Q: I want to understand what makes a nanobody better against one particular protein, taking mutations one at a time. These are the two chains.
Target: MQGINISAPAPRVNFELLGQHIGKRVRLVGKVEGVQGNSLQLRAADDGIVTVALRGAAPSDLFIEVEGTVDSPTALREESSTGFGSNFDMANYNELCKLSHGEFRPLFV
Starting design: EVQLVESGGGLVQAGDSLRLSCTASGRLFMLFTYAWFRQAPGKEREFVSVIILLIKREDYADSVRGRFSISADSAKNTVYLQMNSLKPEDTAVYYCAVRLFNDDYNLPREEEYHHWGQGTQVTVSS

Predicted starting complex, target first:
Amino acid sequence: MQGINISAPAPRVNFELLGQHIGKRVRLVGKVEGVQGNSLQLRAADDGIVTVALRGAAPSDLFIEVEGTVDSPTALREESSTGFGSNFDMANYNELCKLSHGEFRPLFV
Amino acid sequence: EVQLVESGGGLVQAGDSLRLSCTASGRLFMLFTYAWFRQAPGKEREFVSVIILLIKREDYADSVRGRFSISADSAKNTVYLQMNSLKPEDTAVYYCAVRLFNDDYNLPREEEYHHWGQGTQVTVSS
Repeated sequence: MQGINISAPAPRVNFELLGQHIGKRVRLVGKVEGVQGNSLQLRAADDGIVTVALRGAAPSDLFIEVEGTVDSPTALREESSTGFGSNFDMANYNELCKLSHGEFRPLFV
Repeated sequence: EVQLVESGGGLVQAGDSLRLSCTASGRLFMLFTYAWFRQAPGKEREFVSVIILLIKREDYADSVRGRFSISADSAKNTVYLQMNSLKPEDTAVYYCAVRLFNDDYNLPREEEYHHWGQGTQVTVSS
């Protein structure tokens, strides 16, 4: 078996939660607003703009999930990403983020 | 708190169809990943199908692919498993299980599901 990573999955966050995770890995879903060089602007589920330092090629999907390390309350360094296509329910995703850091947190870690 | 209630099981003949229902209580219906598992007598529980409602993704065990389909009706907080072309080897207790949308791998692993229904019996005779 390839080296098993038994670490818990990185928590899912929205913009307002980002600053609580500085230096830690998170998963963030957002709508692509623009790309300039290696810098990607994502609109998070609660409408905050997160600047993502891309590891490689710019994404082709309108909605993506980025997993990476939080550099600041507004910046995330990409380690991997997954495309979610052109339609995604950001309102329900924001609710998931809120619940995962509240009463249902034991189910997420 | 999540409660899951399965229904729709029964005794049928090979080649018949059945539709199982899994109704979830609570306001978080769209945030869950729903899976069907089944357990035949004397065997380990095995994965059947999964749906991730937020990203509209579904998957199936190879043994049922093309015969079973999973769907959801959010107005009724219900996930369905449509089982067509049933075979005697489909005889089992079928369980609905949920996990929160946390990641999208290890979906067939029953250890990743936190809430389970009571099960509904499906019996397919020759």
What is the target, and what does its surface offer?

A: It is replication factor A protein 3 from Chlorellaceae, possibly just one domain of it. This is the small subunit of the complex that binds single-stranded DNA. The site is largely greasy and aromatic: target Tyr93, Leu96, Leu99 and Leu107 lie on helices, Phe84 on a strand, and Phe88, Phe104 and Phe108 in loops. Polar and charged groups sit among them, including target Arg12, Arg27, Glu65, Asp89, Asn92 and Glu95.

The structures and the verdicts on binding are all computed, with no experiment behind them, so whether any design really binds is unknown. Residues are counted straight along each chain, not by an antibody scheme. Each mutation goes onto the best design so far, which I call the baseline. The starting design has no reliable modelled pose.

Q: Start with CDR3. If the baseline acquires Phe101 to Gln, which way does binding move?

A: Downward, most likely, according to the prediction. The baseline stays as it is. Gln replaces an aromatic ring with a flexible, polar amide. That could suit a greasy surface less well, but neither version is placed confidently, so the contacts cannot confirm it.

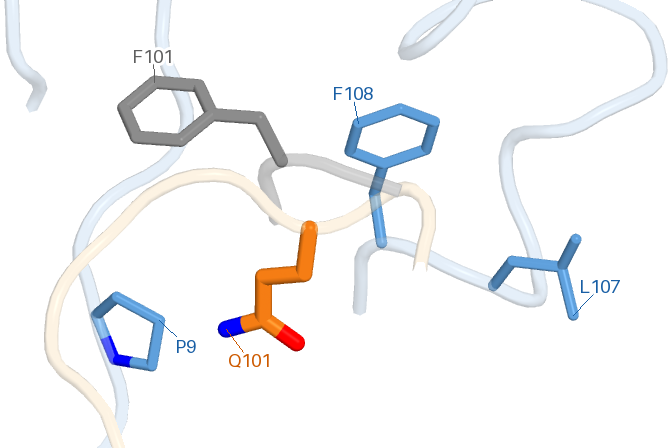
Phe101 to Gln in close-up, with the old side chain gray, the new one orange and target residues Pro9, Leu107 and Phe108 blue. The close-ups each come from a single predicted structure, whose polar contacts are dashed; some don't hold up in repeat predictions, and the text doesn't count them.

Q: If we introduce Leu54 to Ser in CDR2, should we expect the binder to improve?

A: No, a decline is predicted, and Leu54 stays. Ser is smaller and more polar than Leu, so it has less greasy surface to bury. That is a plausible reason and no more, because the model gives no dependable contacts for either residue.

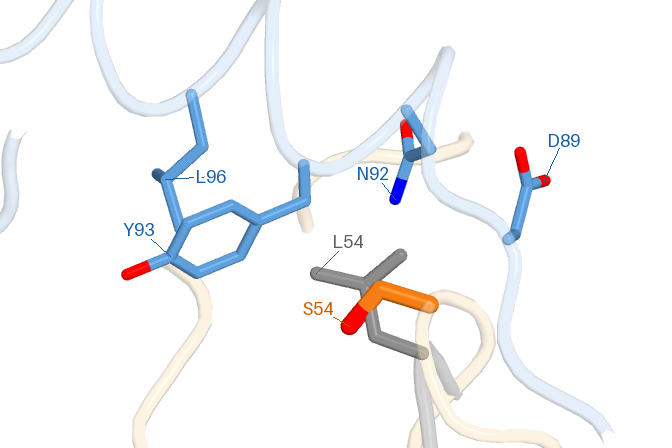
Leu54 to Ser, shown with target residues Asp89, Asn92, Tyr93 and Leu96.

Q: Evaluate the effect of Leu31 to Asp, in CDR1, on affinity for the target.

A: Predicted affinity decreases, and the baseline keeps Leu31. The mutation swaps a hydrophobic side chain for a negatively charged one, which is costly to bury against a greasy surface. Whether position 31 is buried here is unclear, since the pose is uncertain before and after.

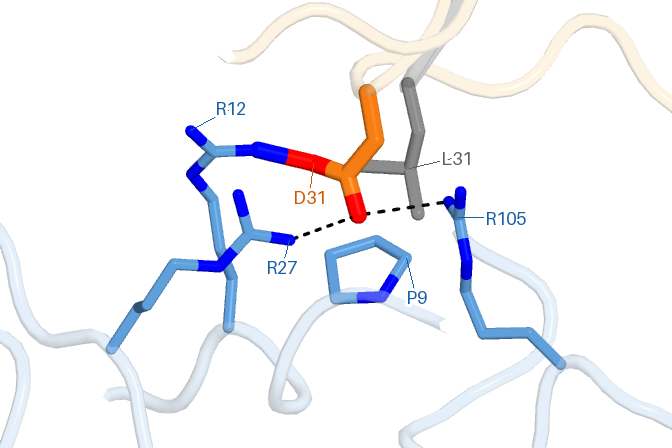
Leu31 to Asp, shown with target residues Pro9, Arg12, Arg27 and Arg105.

Q: Back to CDR3. Before I put Phe101 to Gly on the order sheet, tell me: does it hurt binding?

A: Yes, binding is predicted to suffer, so Phe101 remains. Gly removes the whole side chain and tends to make a loop more flexible. Either could matter, but with no trustworthy pose on either side, the contacts don't say which.

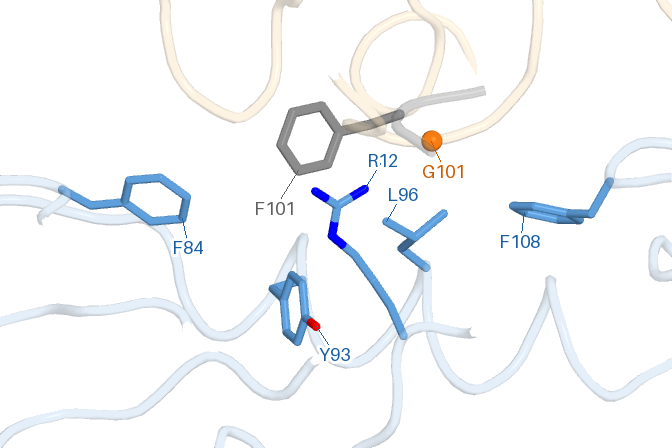
Phe101 to Gly, shown with target residues Arg12, Phe84, Tyr93, Leu96 and Phe108.

Q: Suppose the baseline takes Leu31 to Tyr instead. Which direction does binding move?

A: Downward again, by prediction, and Leu31 stays. Unlike Asp, Tyr carries no charge and keeps a large ring, but it is bulkier than Leu and adds a hydroxyl. Its size or its polarity may be the trouble. The modelled contacts are too uncertain to settle it.

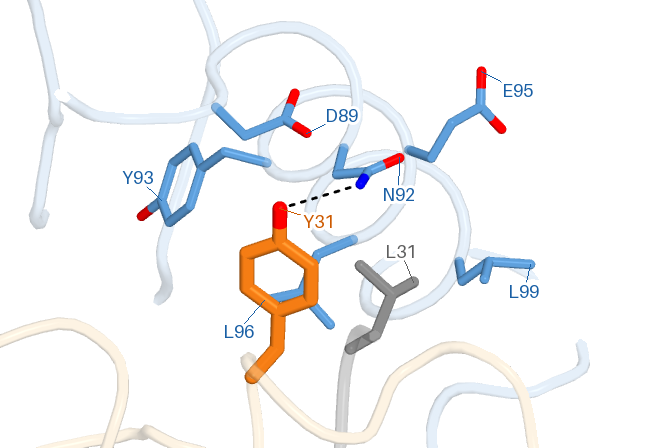
Leu31 to Tyr, shown with target residues Asp89, Asn92, Tyr93, Glu95, Leu96 and Leu99.

Q: Now Leu28, also in CDR1. If we introduce Leu28 to Trp, do we expect an improvement?

A: Yes, an improvement is predicted, and Trp28 joins the baseline. Leu28 has no confident contacts, whereas Trp28 is modelled against target Leu99 and Leu107. A likely reason is size: the broad, mostly hydrophobic Trp ring can cover more of a leucine-rich patch than Leu can.

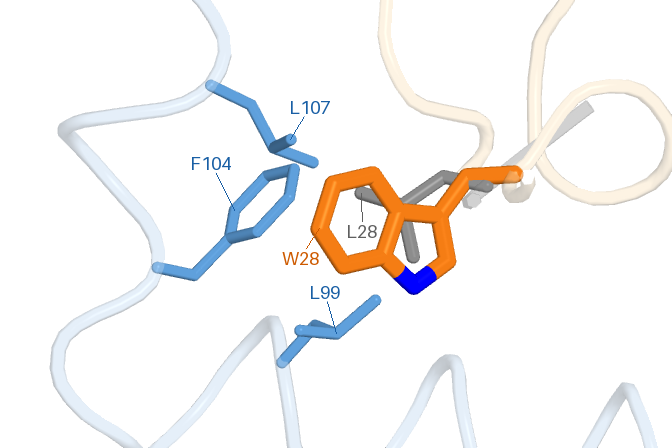
Leu28 to Trp, shown with target residues Leu99, Phe104 and Leu107.

Q: With Trp28 in place, evaluate the effect of Tyr105 to Val, in CDR3, on affinity.

A: Predicted affinity decreases, so Tyr105 stays. In the baseline model, Tyr105 rests against target Pro9. With Val there, no reliable contact remains. Val is smaller and has no ring, so it probably cannot cover the proline in the same way.

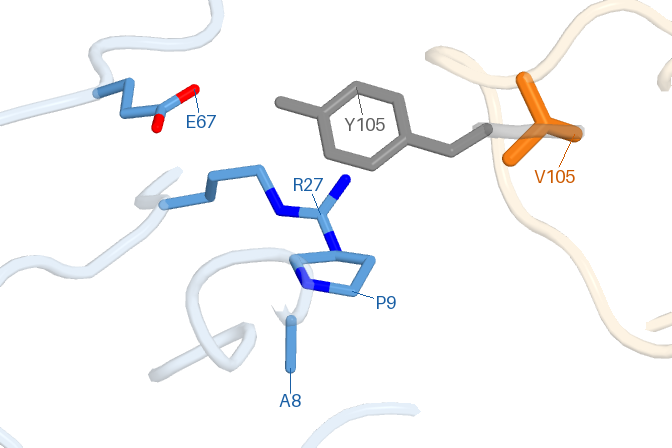
Tyr105 to Val, shown with target residues Ala8, Pro9, Arg27 and Glu67.

Q: Before I order Leu31 to Glu on this baseline: does it hurt binding to the target?

A: Yes, and the predicted loss is large. Leu31 is kept. It now has a modelled role, nestling against target Asn92, Glu95 and Leu96, and with Glu31 that placement is no longer confident. Glu brings a negative charge to a spot that already holds the target's own Glu95, so repulsion and lost greasy contact are both plausible causes.

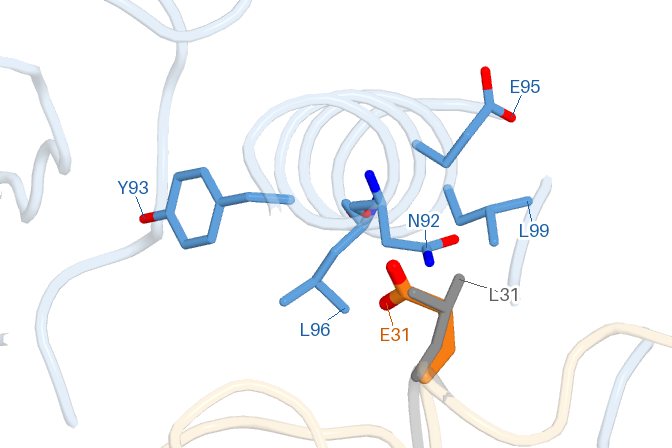
Leu31 to Glu, laid onto the earlier design's pose, with target residues Asn92, Tyr93, Glu95, Leu96 and Leu99.

Q: What if the baseline acquires Leu31 to His? Which way does binding go?

A: Downward, and far downward, in the prediction. Leu31 stays once more. The same contacts with target Asn92, Glu95 and Leu96 lose their confident placement. His is not negatively charged, so repulsion from Glu95 cannot be the whole story at this position. The replacements tried here are all more polar than Leu, which is the simpler explanation.

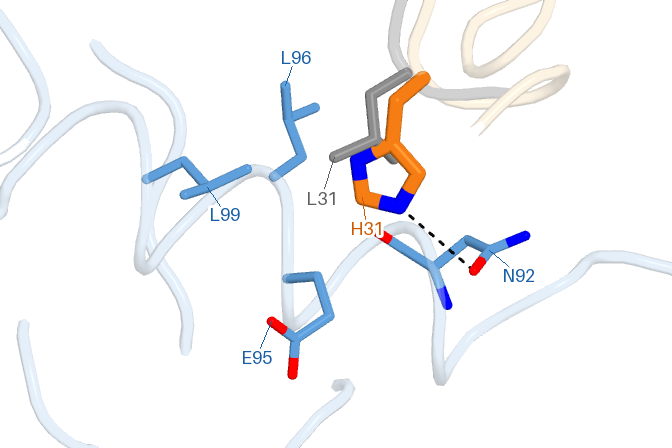
Leu31 to His, shown with target residues Asn92, Glu95, Leu96 and Leu99.

Q: If we introduce Asp103 to Ser in CDR3, should we expect the binder to improve?

A: Yes, improvement is predicted, and Ser103 is carried forward alongside Trp28. Asp103 touches target Pro9, while Ser103 hydrogen-bonds to target Glu65 and sits against target Phe84. Ser is neutral, so it can probably approach Glu65 without the repulsion Asp would bring.

The whole pose also shifts, so the gain can't be pinned on that one contact. Binder Met30 now meets target Asn92, and Leu54 gains target Phe88 and a backbone-to-backbone hydrogen bond with target Asp89. In exchange, Leu31 loses Glu95, Phe32 loses Phe108, and binder Asp104 gives up its salt bridge with target Arg27.

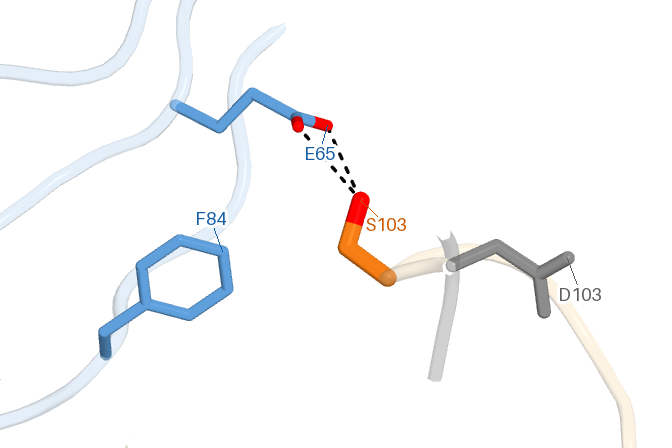
Asp103 to Ser, with the old binder laid onto the new pose and target residues Glu65 and Phe84 drawn.

Q: Next door, evaluate the effect of Asn102 to Gln on affinity.

A: No discernible effect is predicted, and Asn102 stays. Asn and Gln each make only marginal contact with target Arg12 and Arg27. They carry the same amide group and differ by one carbon in length, so a flat result is unsurprising.

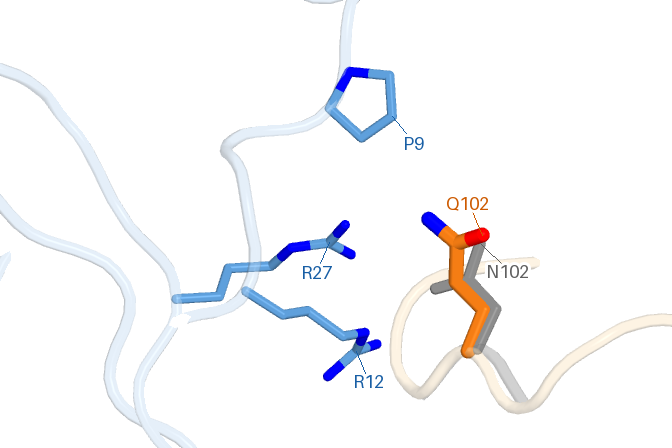
Asn102 to Gln, shown with target residues Pro9, Arg12 and Arg27.

Q: Before Phe101 to Leu goes on the order sheet: does it hurt binding?

A: Yes, severely, by prediction, and Phe101 stays. In this baseline Phe101 is central: its side chain lies against target Arg12, Phe84, Phe88, Tyr93 and Leu96, and its backbone hydrogen-bonds to Arg12. With Leu101 the model no longer places the residue confidently. Leu is hydrophobic too, so greasiness alone seems insufficient. The missing aromatic ring is the likelier reason.

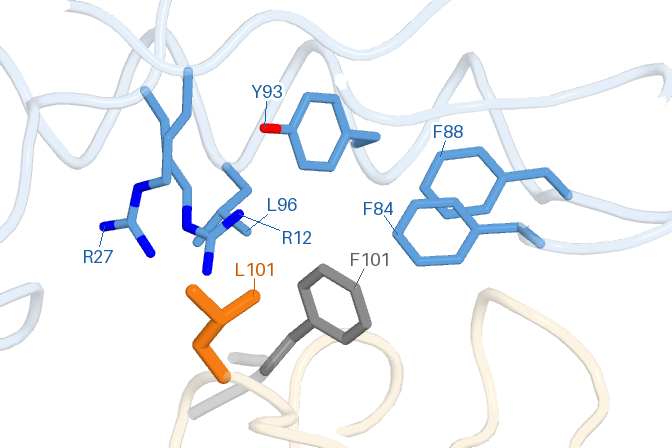
Phe101 to Leu, laid onto the earlier design's pose, with target residues Arg12, Arg27, Phe84, Phe88, Tyr93 and Leu96.

Q: And if the baseline acquires Leu54 to Asp, which direction does binding move?

A: Downward by a wide margin, most likely. Leu54 is retained. It packs against target Phe88, Asp89, Asn92 and Tyr93, and its backbone pairs with that of Asp89. No confident version of this survives with Asp54. A charged side chain is a poor match for the aromatic part of this patch, and target Asp89 is negative as well.

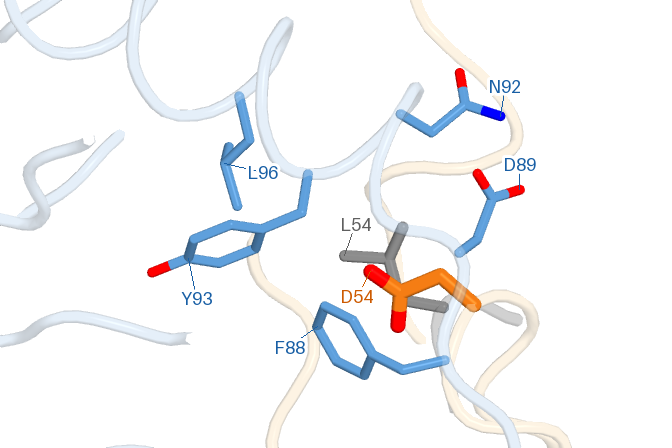
Leu54 to Asp, laid onto the earlier design's pose, with target residues Phe88, Asp89, Asn92, Tyr93 and Leu96.

Q: If we introduce Leu54 to His instead, does the binder improve?

A: No, a steep decline is predicted, and the baseline is unchanged. The contacts at stake are the same as for Asp, and again none is confidently kept. His has a ring and no negative charge, yet it fares badly too. What it shares with Ser and Asp is greater polarity than Leu, which probably matters most here.

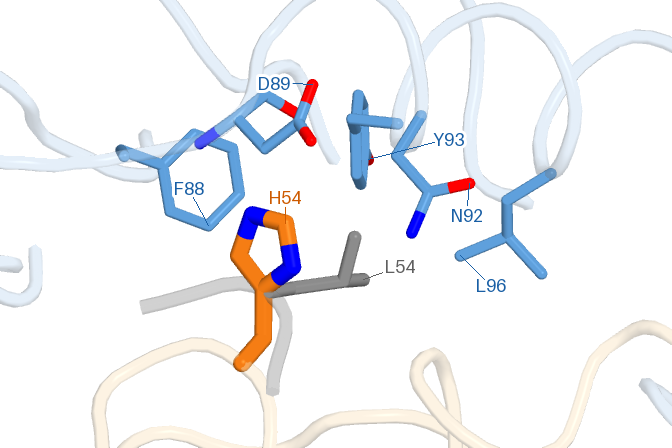
Leu54 to His, shown with target residues Phe88, Asp89, Asn92, Tyr93 and Leu96.

Q: Evaluate the effect of Phe101 to Met on affinity.

A: Predicted affinity decreases sharply, so Phe101 stays. Met is long, flexible and hydrophobic, but the Phe101 contacts with target Arg12, Phe84, Phe88, Tyr93 and Leu96 are not confidently recovered. Like Gln, Gly and Leu, it has no aromatic ring, which fits the idea that the ring is what this pocket favors.

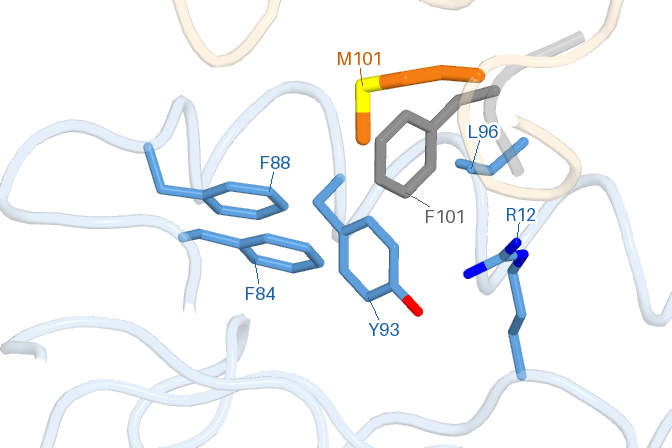
Phe101 to Met, laid onto the earlier design's pose, with target residues Arg12, Phe84, Phe88, Tyr93 and Leu96.

Q: Before I order Leu100 to Ile, also in CDR3: does it hurt binding to the target?

A: No, it is predicted to help, and by a large margin. Ile100 joins Trp28 and Ser103 in the baseline. Leu100 touches target Leu107 and Phe108, while Ile100 keeps Phe108 and exchanges Leu107 for Leu96. Nearby, Trp28 gains Phe108 and Ser103 gains Thr82, though Phe101 no longer packs on Arg12.

Leu and Ile have the same atoms, branched differently, so a better fit of shape is the natural guess. Even so, these modest rearrangements don't fully explain so large a gain.

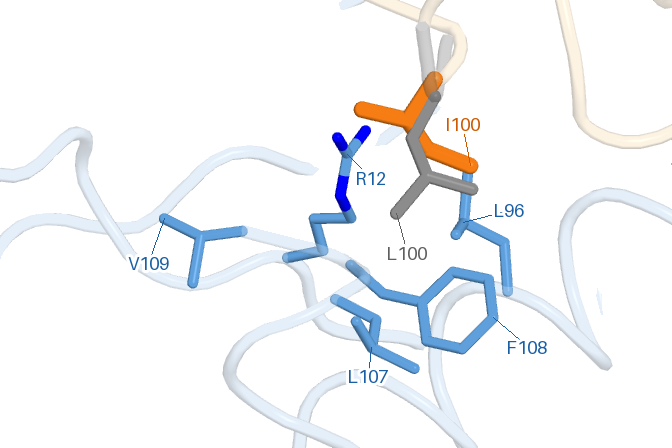
Leu100 to Ile, shown with target residues Arg12, Leu96, Leu107, Phe108 and Val109.

Q: If this baseline takes Arg57 to Phe in CDR2, which way does binding move?

A: Downward, most likely, and Arg57 stays. Its side chain hydrogen-bonds to the backbone of target Phe84, and Phe57 finds no steady partner. Phe has no polar group to replace that bond, which is the probable cost. Leu54 also loses its packing on target Phe88, while binder Lys56 gains target Asn87.

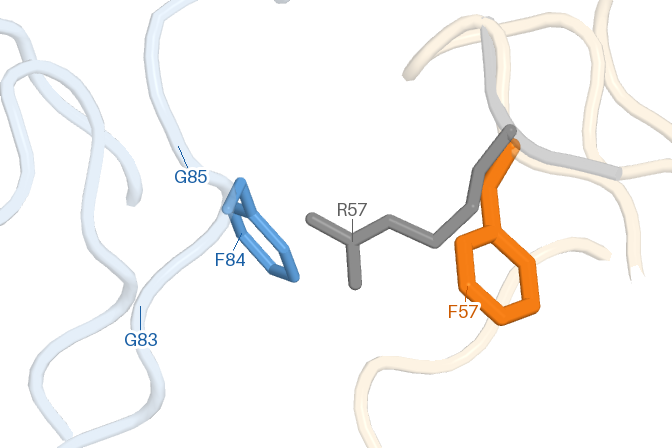
Arg57 to Phe, shown with target residues Gly83, Phe84 and Gly85.

Q: If we introduce Arg27 to Leu on the binder, in CDR1, should we expect an improvement?

A: No, no meaningful change is predicted, and the binder's Arg27 stays. It only grazes target Phe104, and Leu27 makes no steady contact at all. Little was resting on this side chain, so little is lost.

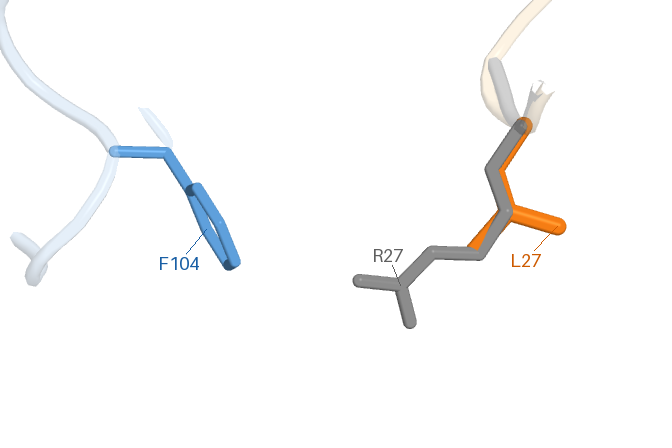
Binder Arg27 to Leu, shown with target residue Phe104.

Q: Which design is best, then?

A: The one carrying Leu28 to Trp, Leu100 to Ile and Asp103 to Ser. It is predicted to be far better than the starting design, and its modelled interface is confident where the start had none.
Final design: EVQLVESGGGLVQAGDSLRLSCTASGRWFMLFTYAWFRQAPGKEREFVSVIILLIKREDYADSVRGRFSISADSAKNTVYLQMNSLKPEDTAVYYCAVRIFNSDYNLPREEEYHHWGQGTQVTVSS

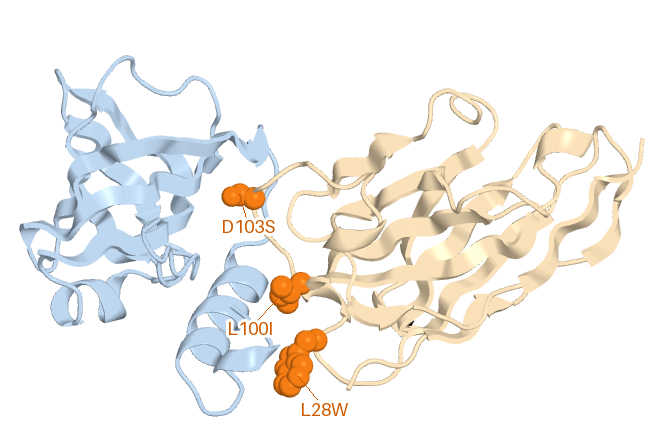
The whole final complex, target pale blue and binder pale orange, with the side chains that differ from the start as orange spheres.

Q: What does this target want from a binder?

A: The predictions favor a hydrophobic core with a few well-placed polar contacts. At 101 they favor Phe, set among target Phe84, Phe88, Tyr93 and Leu96; every replacement tried lacks the ring and scores worse. Positions 31 and 54 favor Leu. Polar or charged substitutes there are predicted to weaken binding, as is the bulkier Tyr at 31.

Trp at 28 is favored over Leu, covering target Leu99, Phe104 and Phe108. Ile at 100 is favored over Leu, for reasons the contacts only partly show. Both rest on a single comparison.

Among the polar positions, Ser103 reaches target Glu65, and Arg57 holds the backbone of target Phe84. The advice is to avoid a negative charge at 103 and to keep a hydrogen-bonding side chain at 57, with some doubt about 103 because the pose moved. Tyr105 is favored over Val, but that was tested before the shift.

Binder positions 27 and 102 tolerate the one change tried at each. Met30 and Ile55 also touch the target in the final model, but nothing here tests what they need.